Mutating a minibinder against an Anaerolineae response regulator

The target was a response regulator transcription factor from an Anaerolineae bacterium, or possibly one domain of it.

Target sequence: MRIMLADDQDRVRYALRALLAVQTDVEVVAEATSVADMLEKAGDYRPDLILVDWKLPGLAMSAALPALHRLCPGSQIVVLSGTPDARAAATAAGADGFVSKSQPPDRLLDAIHTCQALISLRETAEI

Starting binder sequence: MSEKERIKRILRKAGYNSKEDIEEFLEVYDEYFKEHGVYLSDKGIIRMIGDVFISGDYEAAIENVKN

Backbone model:
Amino acid sequence: MRIMLADDQDRVRYALRALLAVQTDVEVVAEATSVADMLEKAGDYRPDLILVDWKLPGLAMSAALPALHRLCPGSQIVVLSGTPDARAAATAAGADGFVSKSQPPDRLLDAIHTCQALISLRETAEI
Amino acid sequence: MSEKERIKRILRKAGYNSKEDIEEFLEVYDEYFKEHGVYLSDKGIIRMIGDVFISGDYEAAIENVKN
Repeated sequence: MRIMLADDQDRVRYALRALLAVQTDVEVVAEATSVADMLEKAGDYRPDLILVDWKLPGLAMSAALPALHRLCPGSQIVVLSGTPDARAAATAAGADGFVSKSQPPDRLLDAIHTCQALISLRETAEI
Repeated sequence: MSEKERIKRILRKAGYNSKEDIEEFLEVYDEYFKEHGVYLSDKGIIRMIGDVFISGDYEAAIENVKN
């Protein structure tokens, strides 16, 4: 599964990469630090999963997530936030999933495993 | 190699090159060691990276119930 990380905080992205590096069948293919950078790289790399910080600098998520869905209609978009209060707004903006950064990293790993299962089901439909 | 040098190497390999980030992690690790008296595995260090730098949950990092 090919993952893009979109978060402007280096310390968070480094921790995400470290956690993902021990998962089987997972690869970080691109990283972005702004909405503009994310949109460009999403079109180029076409990731299976985009992990995007709710406060990523640039265009508001209410515009950015629909633009991502148009660029990468097969991609799953999971929003990360330091507060759980953003869940409703992220869902309204078009997120496929939401993970609070204040919860244990196991919640993120659960979201990743769910996405792996969804991709596996889609691949069997392509014959 | 000392335990702190092993931890610094793991942190730098993950991308943590700032003195501030390394010292923040080592302060949390020192409290963990003070409480438990045992060294973490590499997997335990990676879990603590998540607790410190993603969650900001130092209490969970110090308790570290999963290595």

All structures and effects on binding described here were computed, and none was measured.

Round 1 tested E63→K. Within the binder, this change did not alter the predicted affinity for the target. E63, in the binder's fourth helix, had no lasting contact with the target, so reversing its charge presumably had little to disturb. The lysine variant could not be placed reliably on the target, however, and the starting design remained the parent.

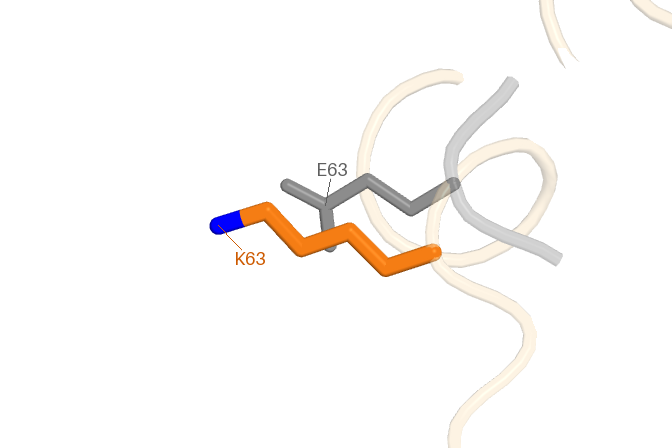
E63→K, with the old side chain in gray and the new one in orange; target residues, blue in these close-ups, are too distant to appear here. These views use one predicted model apiece and draw its polar contacts as dashes; the text counts only contacts that most of the models share.

Round 2 put Y16→E on the binder, and predicted binding went down against the parent. From a binder loop, Y16 had hydrogen-bonded to the backbone of target R11 and A15 while resting against R11, Y14 and A15. The variant's position was uncertain. Glutamate might seem a good partner for a nearby arginine, but it lacks the tyrosine's broad ring and hydroxyl donor, which probably mattered more.

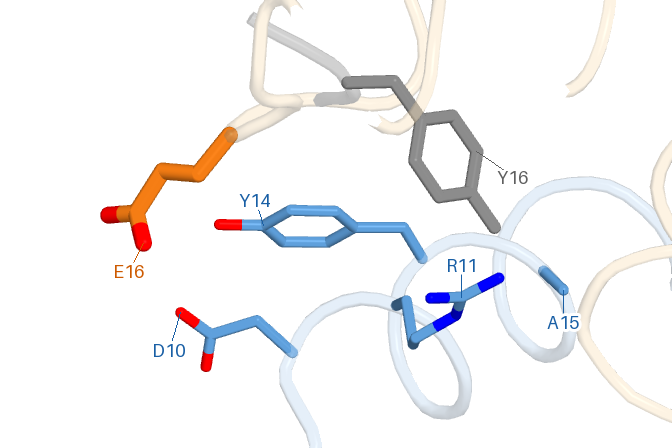
Y16→E overlaid on the parent's pose, beside target R11, Y14 and A15.

In round 3, the I46→L/G50→L variant's predicted affinity sank below the parent's. Both positions lie in the binder's third helix, where I46 had leaned on target A18 and L19, and G50 had only grazed L19 and P105. No dependable arrangement emerged for the variant. Leucine may have been too large for the space over position 50, or the wrong shape at 46; the pair could not separate these possibilities.

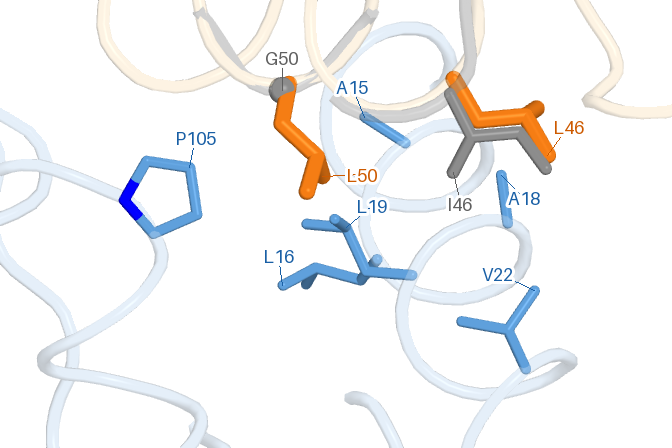
I46→L/G50→L overlaid on the parent's pose, with target A15, L16, A18, L19, V22 and P105.

In round 4, Y16→V in the binder produced looser predicted binding than the parent, and the modelled complex was unreliable. Valine is hydrophobic, but it is short and has no side-chain group to bond with the backbone of target R11 or A15. Together with the glutamate result, this suggested that the site relies on tyrosine's combination of reach, flat surface and hydroxyl.

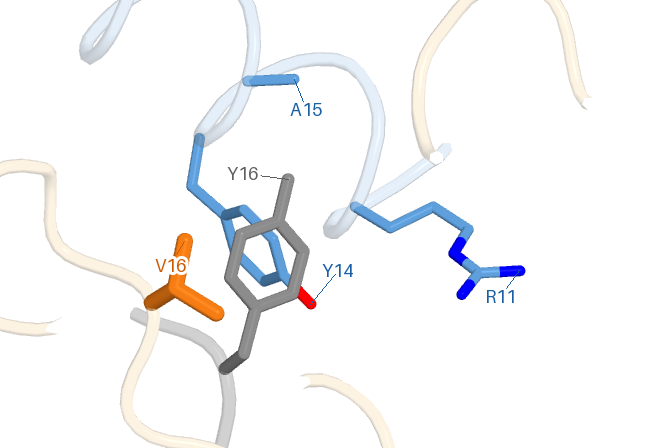
Y16→V near target R11, Y14 and A15.

When F53→G was introduced in round 5, the complex was predicted to be weaker. F53, in the binder's third helix, had lain against target R11, whose long side chain offers a good surface for an aromatic ring. The variant had no clear placement. Glycine removes that ring and also tends to loosen a helix, so either effect could have contributed.

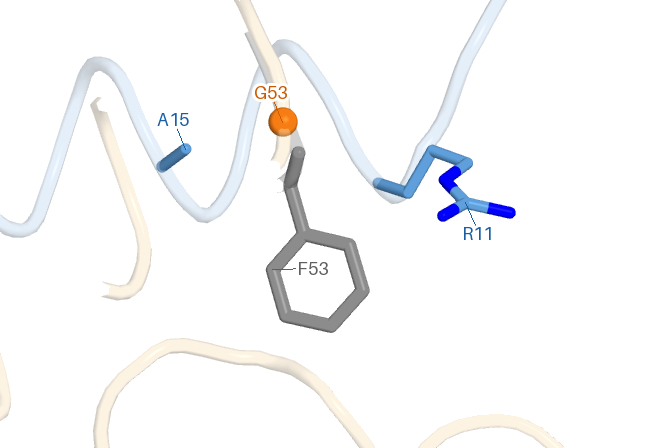
F53→G overlaid on the parent's pose, facing target R11 and A15.

Round 6 combined I49→V/F53→M, a change that decreased the binder's predicted affinity. In the parent, I49 touched target A15, one helical turn from the contact between F53 and target R11. Valine shortens the first side chain, and methionine replaces a rigid ring with a flexible chain. Both keep the surface hydrophobic yet might fit it less closely, though the new contacts were unresolved and neither mutation could be singled out.

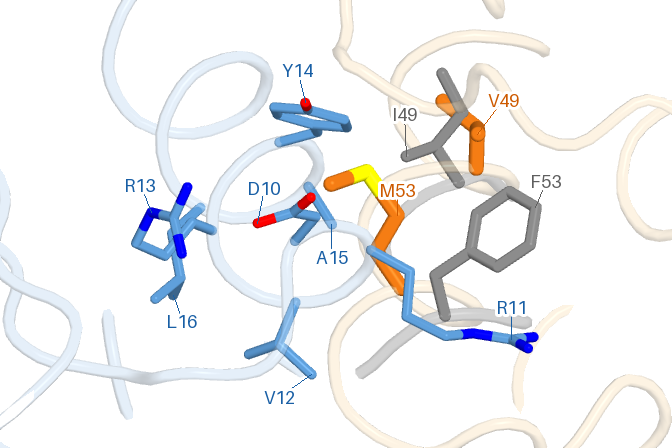
I49→V/F53→M overlaid on the parent's pose, along target residues D10 to L16.

Round 7 placed E24→K/F53→L on the binder, and computed binding fell relative to the parent. Both original residues had engaged target R11: E24 through a salt bridge from the second helix, and F53 through its ring. Lysine would set a positive charge near the arginine, while leucine offers no aromatic face. Either could explain the loss, and the variant's pose was too doubtful to say more.

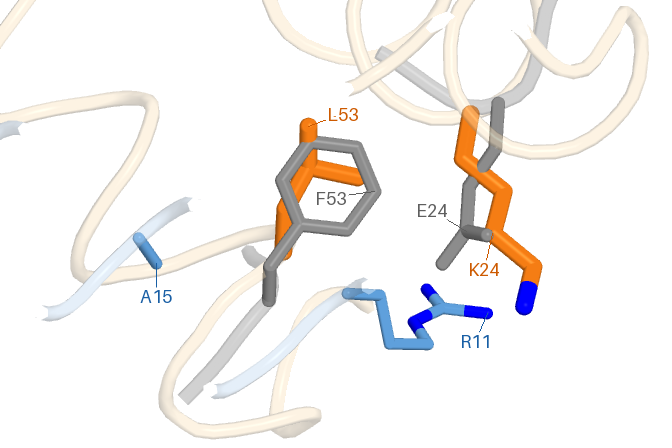
E24→K/F53→L overlaid on the parent's pose, near target R11 and A15.

In round 8, the E24→Q variant's affinity was predicted to drop below the parent's. Glutamine is close to glutamate in size and can still form hydrogen bonds, but it is neutral and cannot keep the salt bridge to target R11. Although the variant could not be positioned with confidence, this single mutation suggested that the negative charge itself mattered, even with binder D21 available to pair with the same arginine.

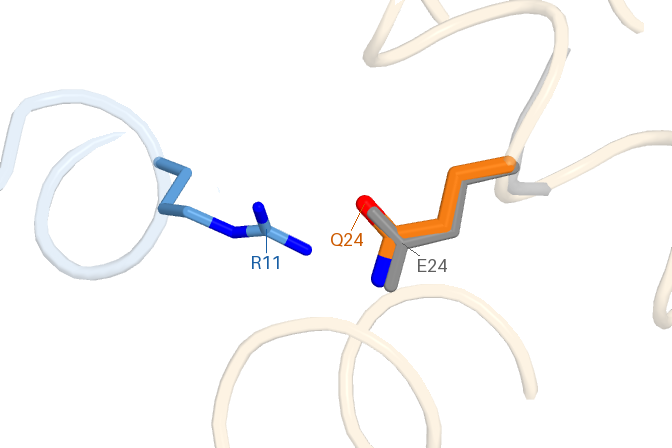
E24→Q beside target R11.

In round 9, G15→V/I49→W gave looser modelled binding than the parent, with no trustworthy pose. Binder G15, in the loop just before Y16, had brushed target Y14, and I49 had met target A15. Valine cannot adopt some of the backbone angles open to glycine, and tryptophan needs far more room than isoleucine. A distorted loop or a crowded interface was plausible, but the two were not tested apart.

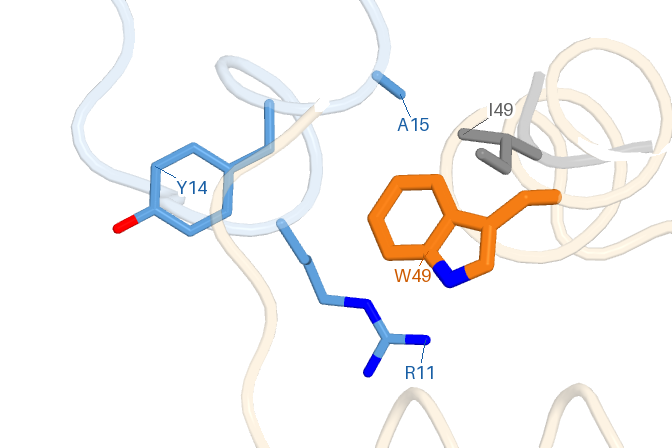
The I49→W mutation overlaid on the parent's pose, with target R11, Y14 and A15.

With F53→A introduced in round 10, the predicted complex was weaker and its geometry uncertain. Alanine suits a helix well, but its methyl group could hardly replace the phenylalanine ring against target R11. This made the earlier glycine result easier to read: lost contact surface was a likelier common cause than helix flexibility alone.

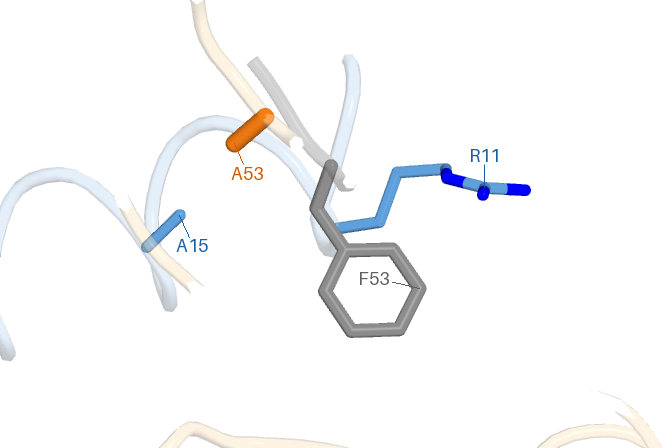
F53→A overlaid on the parent's pose, opposite target R11 and A15.

Round 11 tried F53→W, which lowered the binder's predicted affinity for the target. Tryptophan kept an aromatic face available for target R11, yet the variant found no well-defined position. Since both smaller and larger residues had fared worse, the site appeared to favor the particular size and shape of phenylalanine.

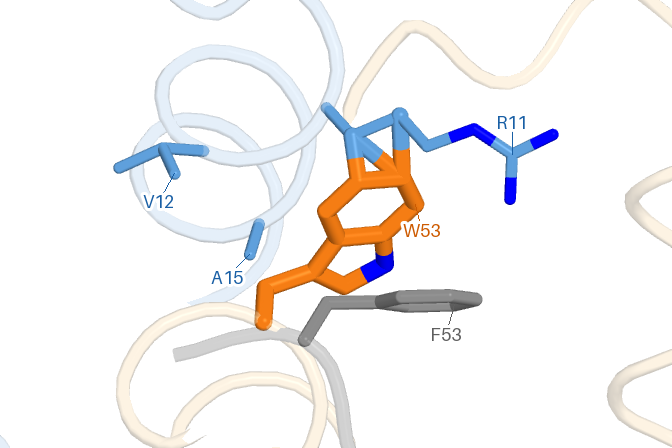
F53→W among target R11, V12 and A15.

Round 12 made I49→E on the binder, and predicted binding was down from the parent. Isoleucine had covered the methyl group of target A15, which offers nothing to pair with a charge. Glutamate would probably have to shed water there without compensation, though the variant's own contacts could not be established.

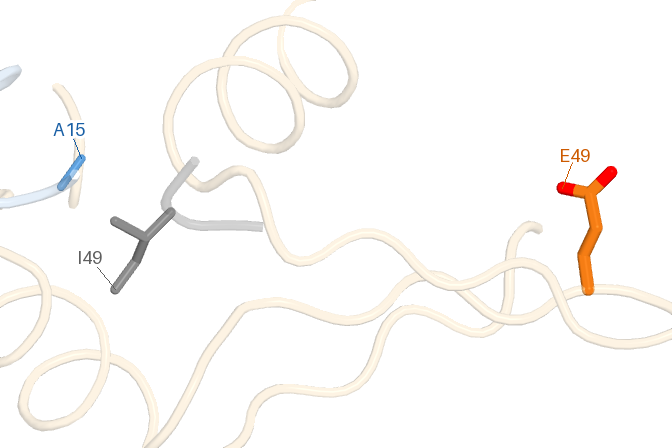
I49→E overlaid on the parent's pose, next to target A15.

In round 13, the I46→Y variant's predicted affinity stayed about level with the parent's. Isoleucine had rested on target A18 and L19, and a tyrosine ring could in principle cover the same nonpolar surface. The variant's placement was unreliable, however, so the contacts did not explain the tie. The mutation was not kept.

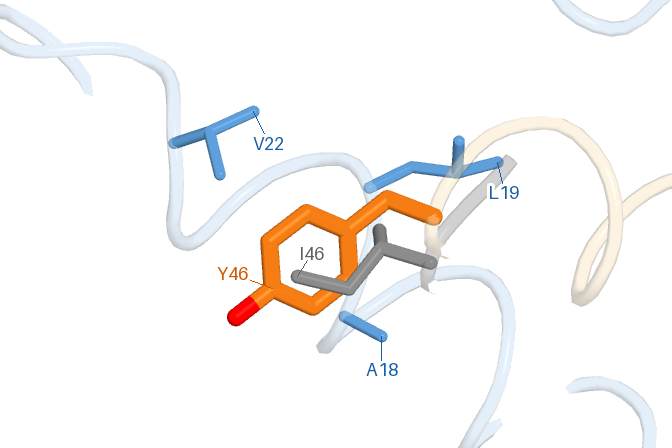
I46→Y near target A18, L19 and V22.

In round 14, I46→F/G50→M produced roughly equivalent predicted binding to the parent. The binder, however, sat in a different pose. Position 46 left target A18 and L19, with the phenylalanine contacting Q76, V78, D96, T114, C115 and L118. Position 50 left L19 and P105, with the methionine meeting G97 and A111. The tie therefore said little about whether these larger residues fit the original site, and the starting design stayed the parent.

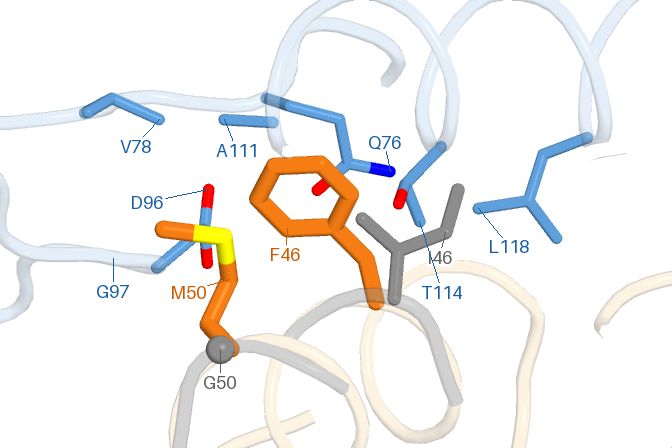
I46→F/G50→M with the parent overlaid on the variant's pose, near target Q76, V78, D96, G97, A111, T114 and L118.

When G50→A was introduced in round 15, the complex was predicted to be much tighter. Where glycine had scarcely reached target L19 and P105, alanine's methyl group settled against both, and binder S55 gained a contact with target S102. The methyl probably filled a small hydrophobic gap, and alanine may also have steadied the third helix. A small gap would be consistent with the earlier leucine and methionine variants, although each carried a second mutation. G50→A became the new parent.

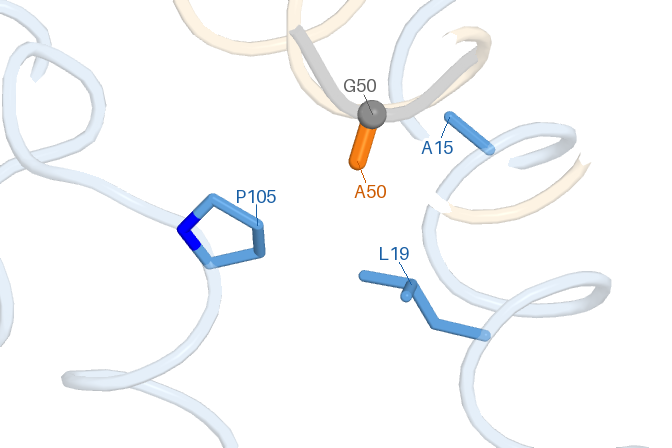
G50→A with target A15, L19 and P105.

Round 16 added D51→M, which increased the binder's predicted affinity. The aspartate, next to A50 in the third helix, had made only glancing contact with target P105, whereas methionine lay against it. A flexible, nonpolar side chain suits a proline ring better than a carboxylate does, which probably accounted for the gain. The parent now carried G50→A/D51→M.

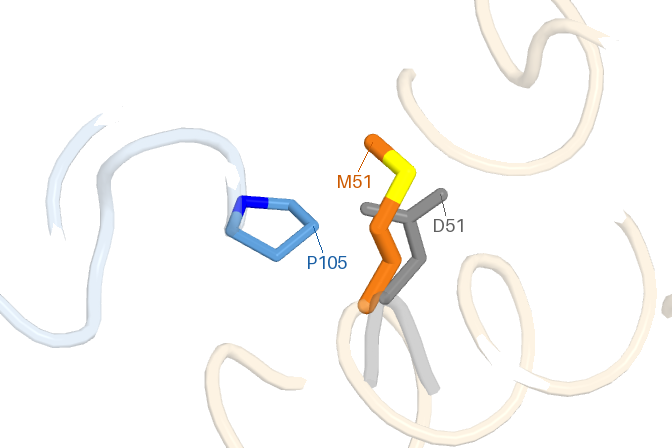
D51→M beside target P105.

Round 17 tested D42→E on the binder, and predicted binding was flat against the parent. Neither residue, early in the third helix, kept a steady contact with the target. Lengthening the side chain while keeping its charge apparently brought no partner within reach, and the parent was unchanged.

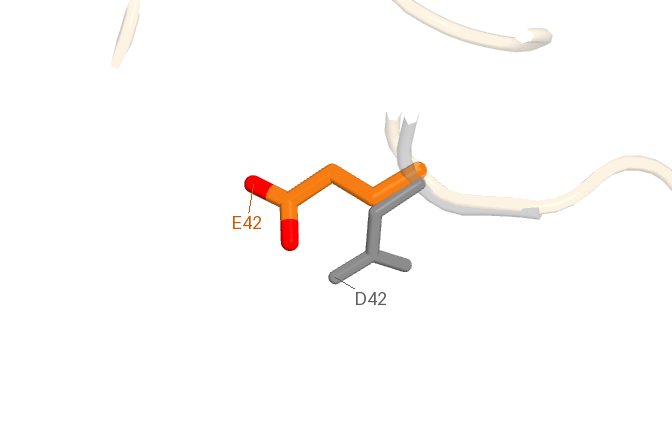
D42→E, with no target residue near enough to be drawn.

In round 18, the G44→E/S55→Q variant's predicted affinity rose above the parent's. Serine at the end of the third helix had touched target S102. The longer glutamine hydrogen-bonded to the backbone of S102 and lay against both S102 and Q103, while binder Y16 regained its packing with target A15. Position 44 had no stable target contact before or after, though replacing glycine could have firmed up the helix. The contacts pointed toward Q55, but neither mutation was tested alone, and both were kept.

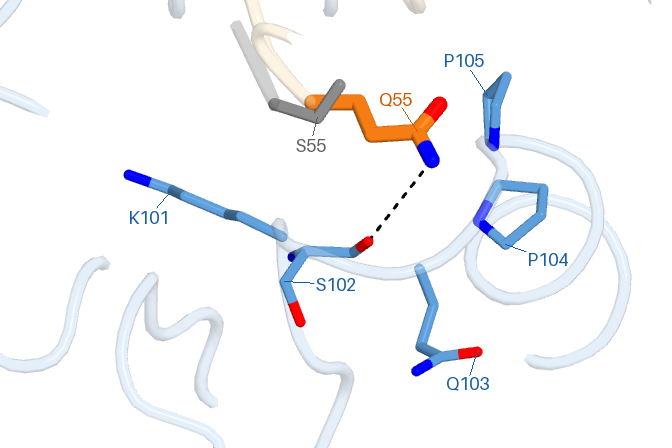
The S55→Q mutation along target residues K101 to P105.

The best design thus carried G44→E/G50→A/D51→M/S55→Q. It was predicted to bind far better than the starting design, with a confidently modelled interface.

Final binder sequence: MSEKERIKRILRKAGYNSKEDIEEFLEVYDEYFKEHGVYLSDKEIIRMIAMVFIQGDYEAAIENVKN

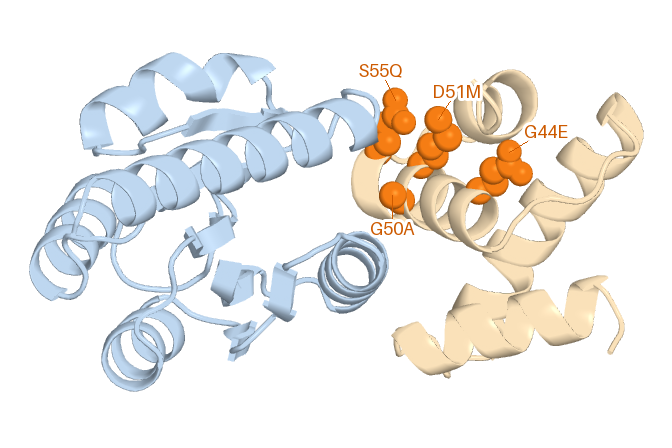
The final complex, with the target in pale blue, the binder in pale orange and the mutated side chains as orange spheres.

Against this target, the predictions favor a binder that surrounds target R11 with negative charge and aromatic surface: salt bridges from D21 and E24, phenylalanine at 53, and tyrosine at 16, which also bonds to the backbone of target R11 and A15. The binder's A14 backbone bond to target R17 and its R47 salt bridge to target D106 were present in both the starting and final designs, but were not probed by mutation.

Along the binder's third helix, the predictions favor closely fitted nonpolar side chains. I46 covers target A18 and L19, I49 covers A15, and I54 meets V12, A15, L16 and K101. Alanine at 50, against target L19 and P105, gave the largest predicted gain, and methionine at 51 added further contact with P105. Glutamine at 55, favored together with glutamate at 44, supplies a polar group for the target loop at S102 and Q103.

The predictions argue against replacing Y16 or F53, removing the charge at 24, or putting a negative charge at 49. Bulky residues at 49 or 50 brought no gain, although they were tried only in pairs, and neither did the mutations at 42 and 63, away from the interface.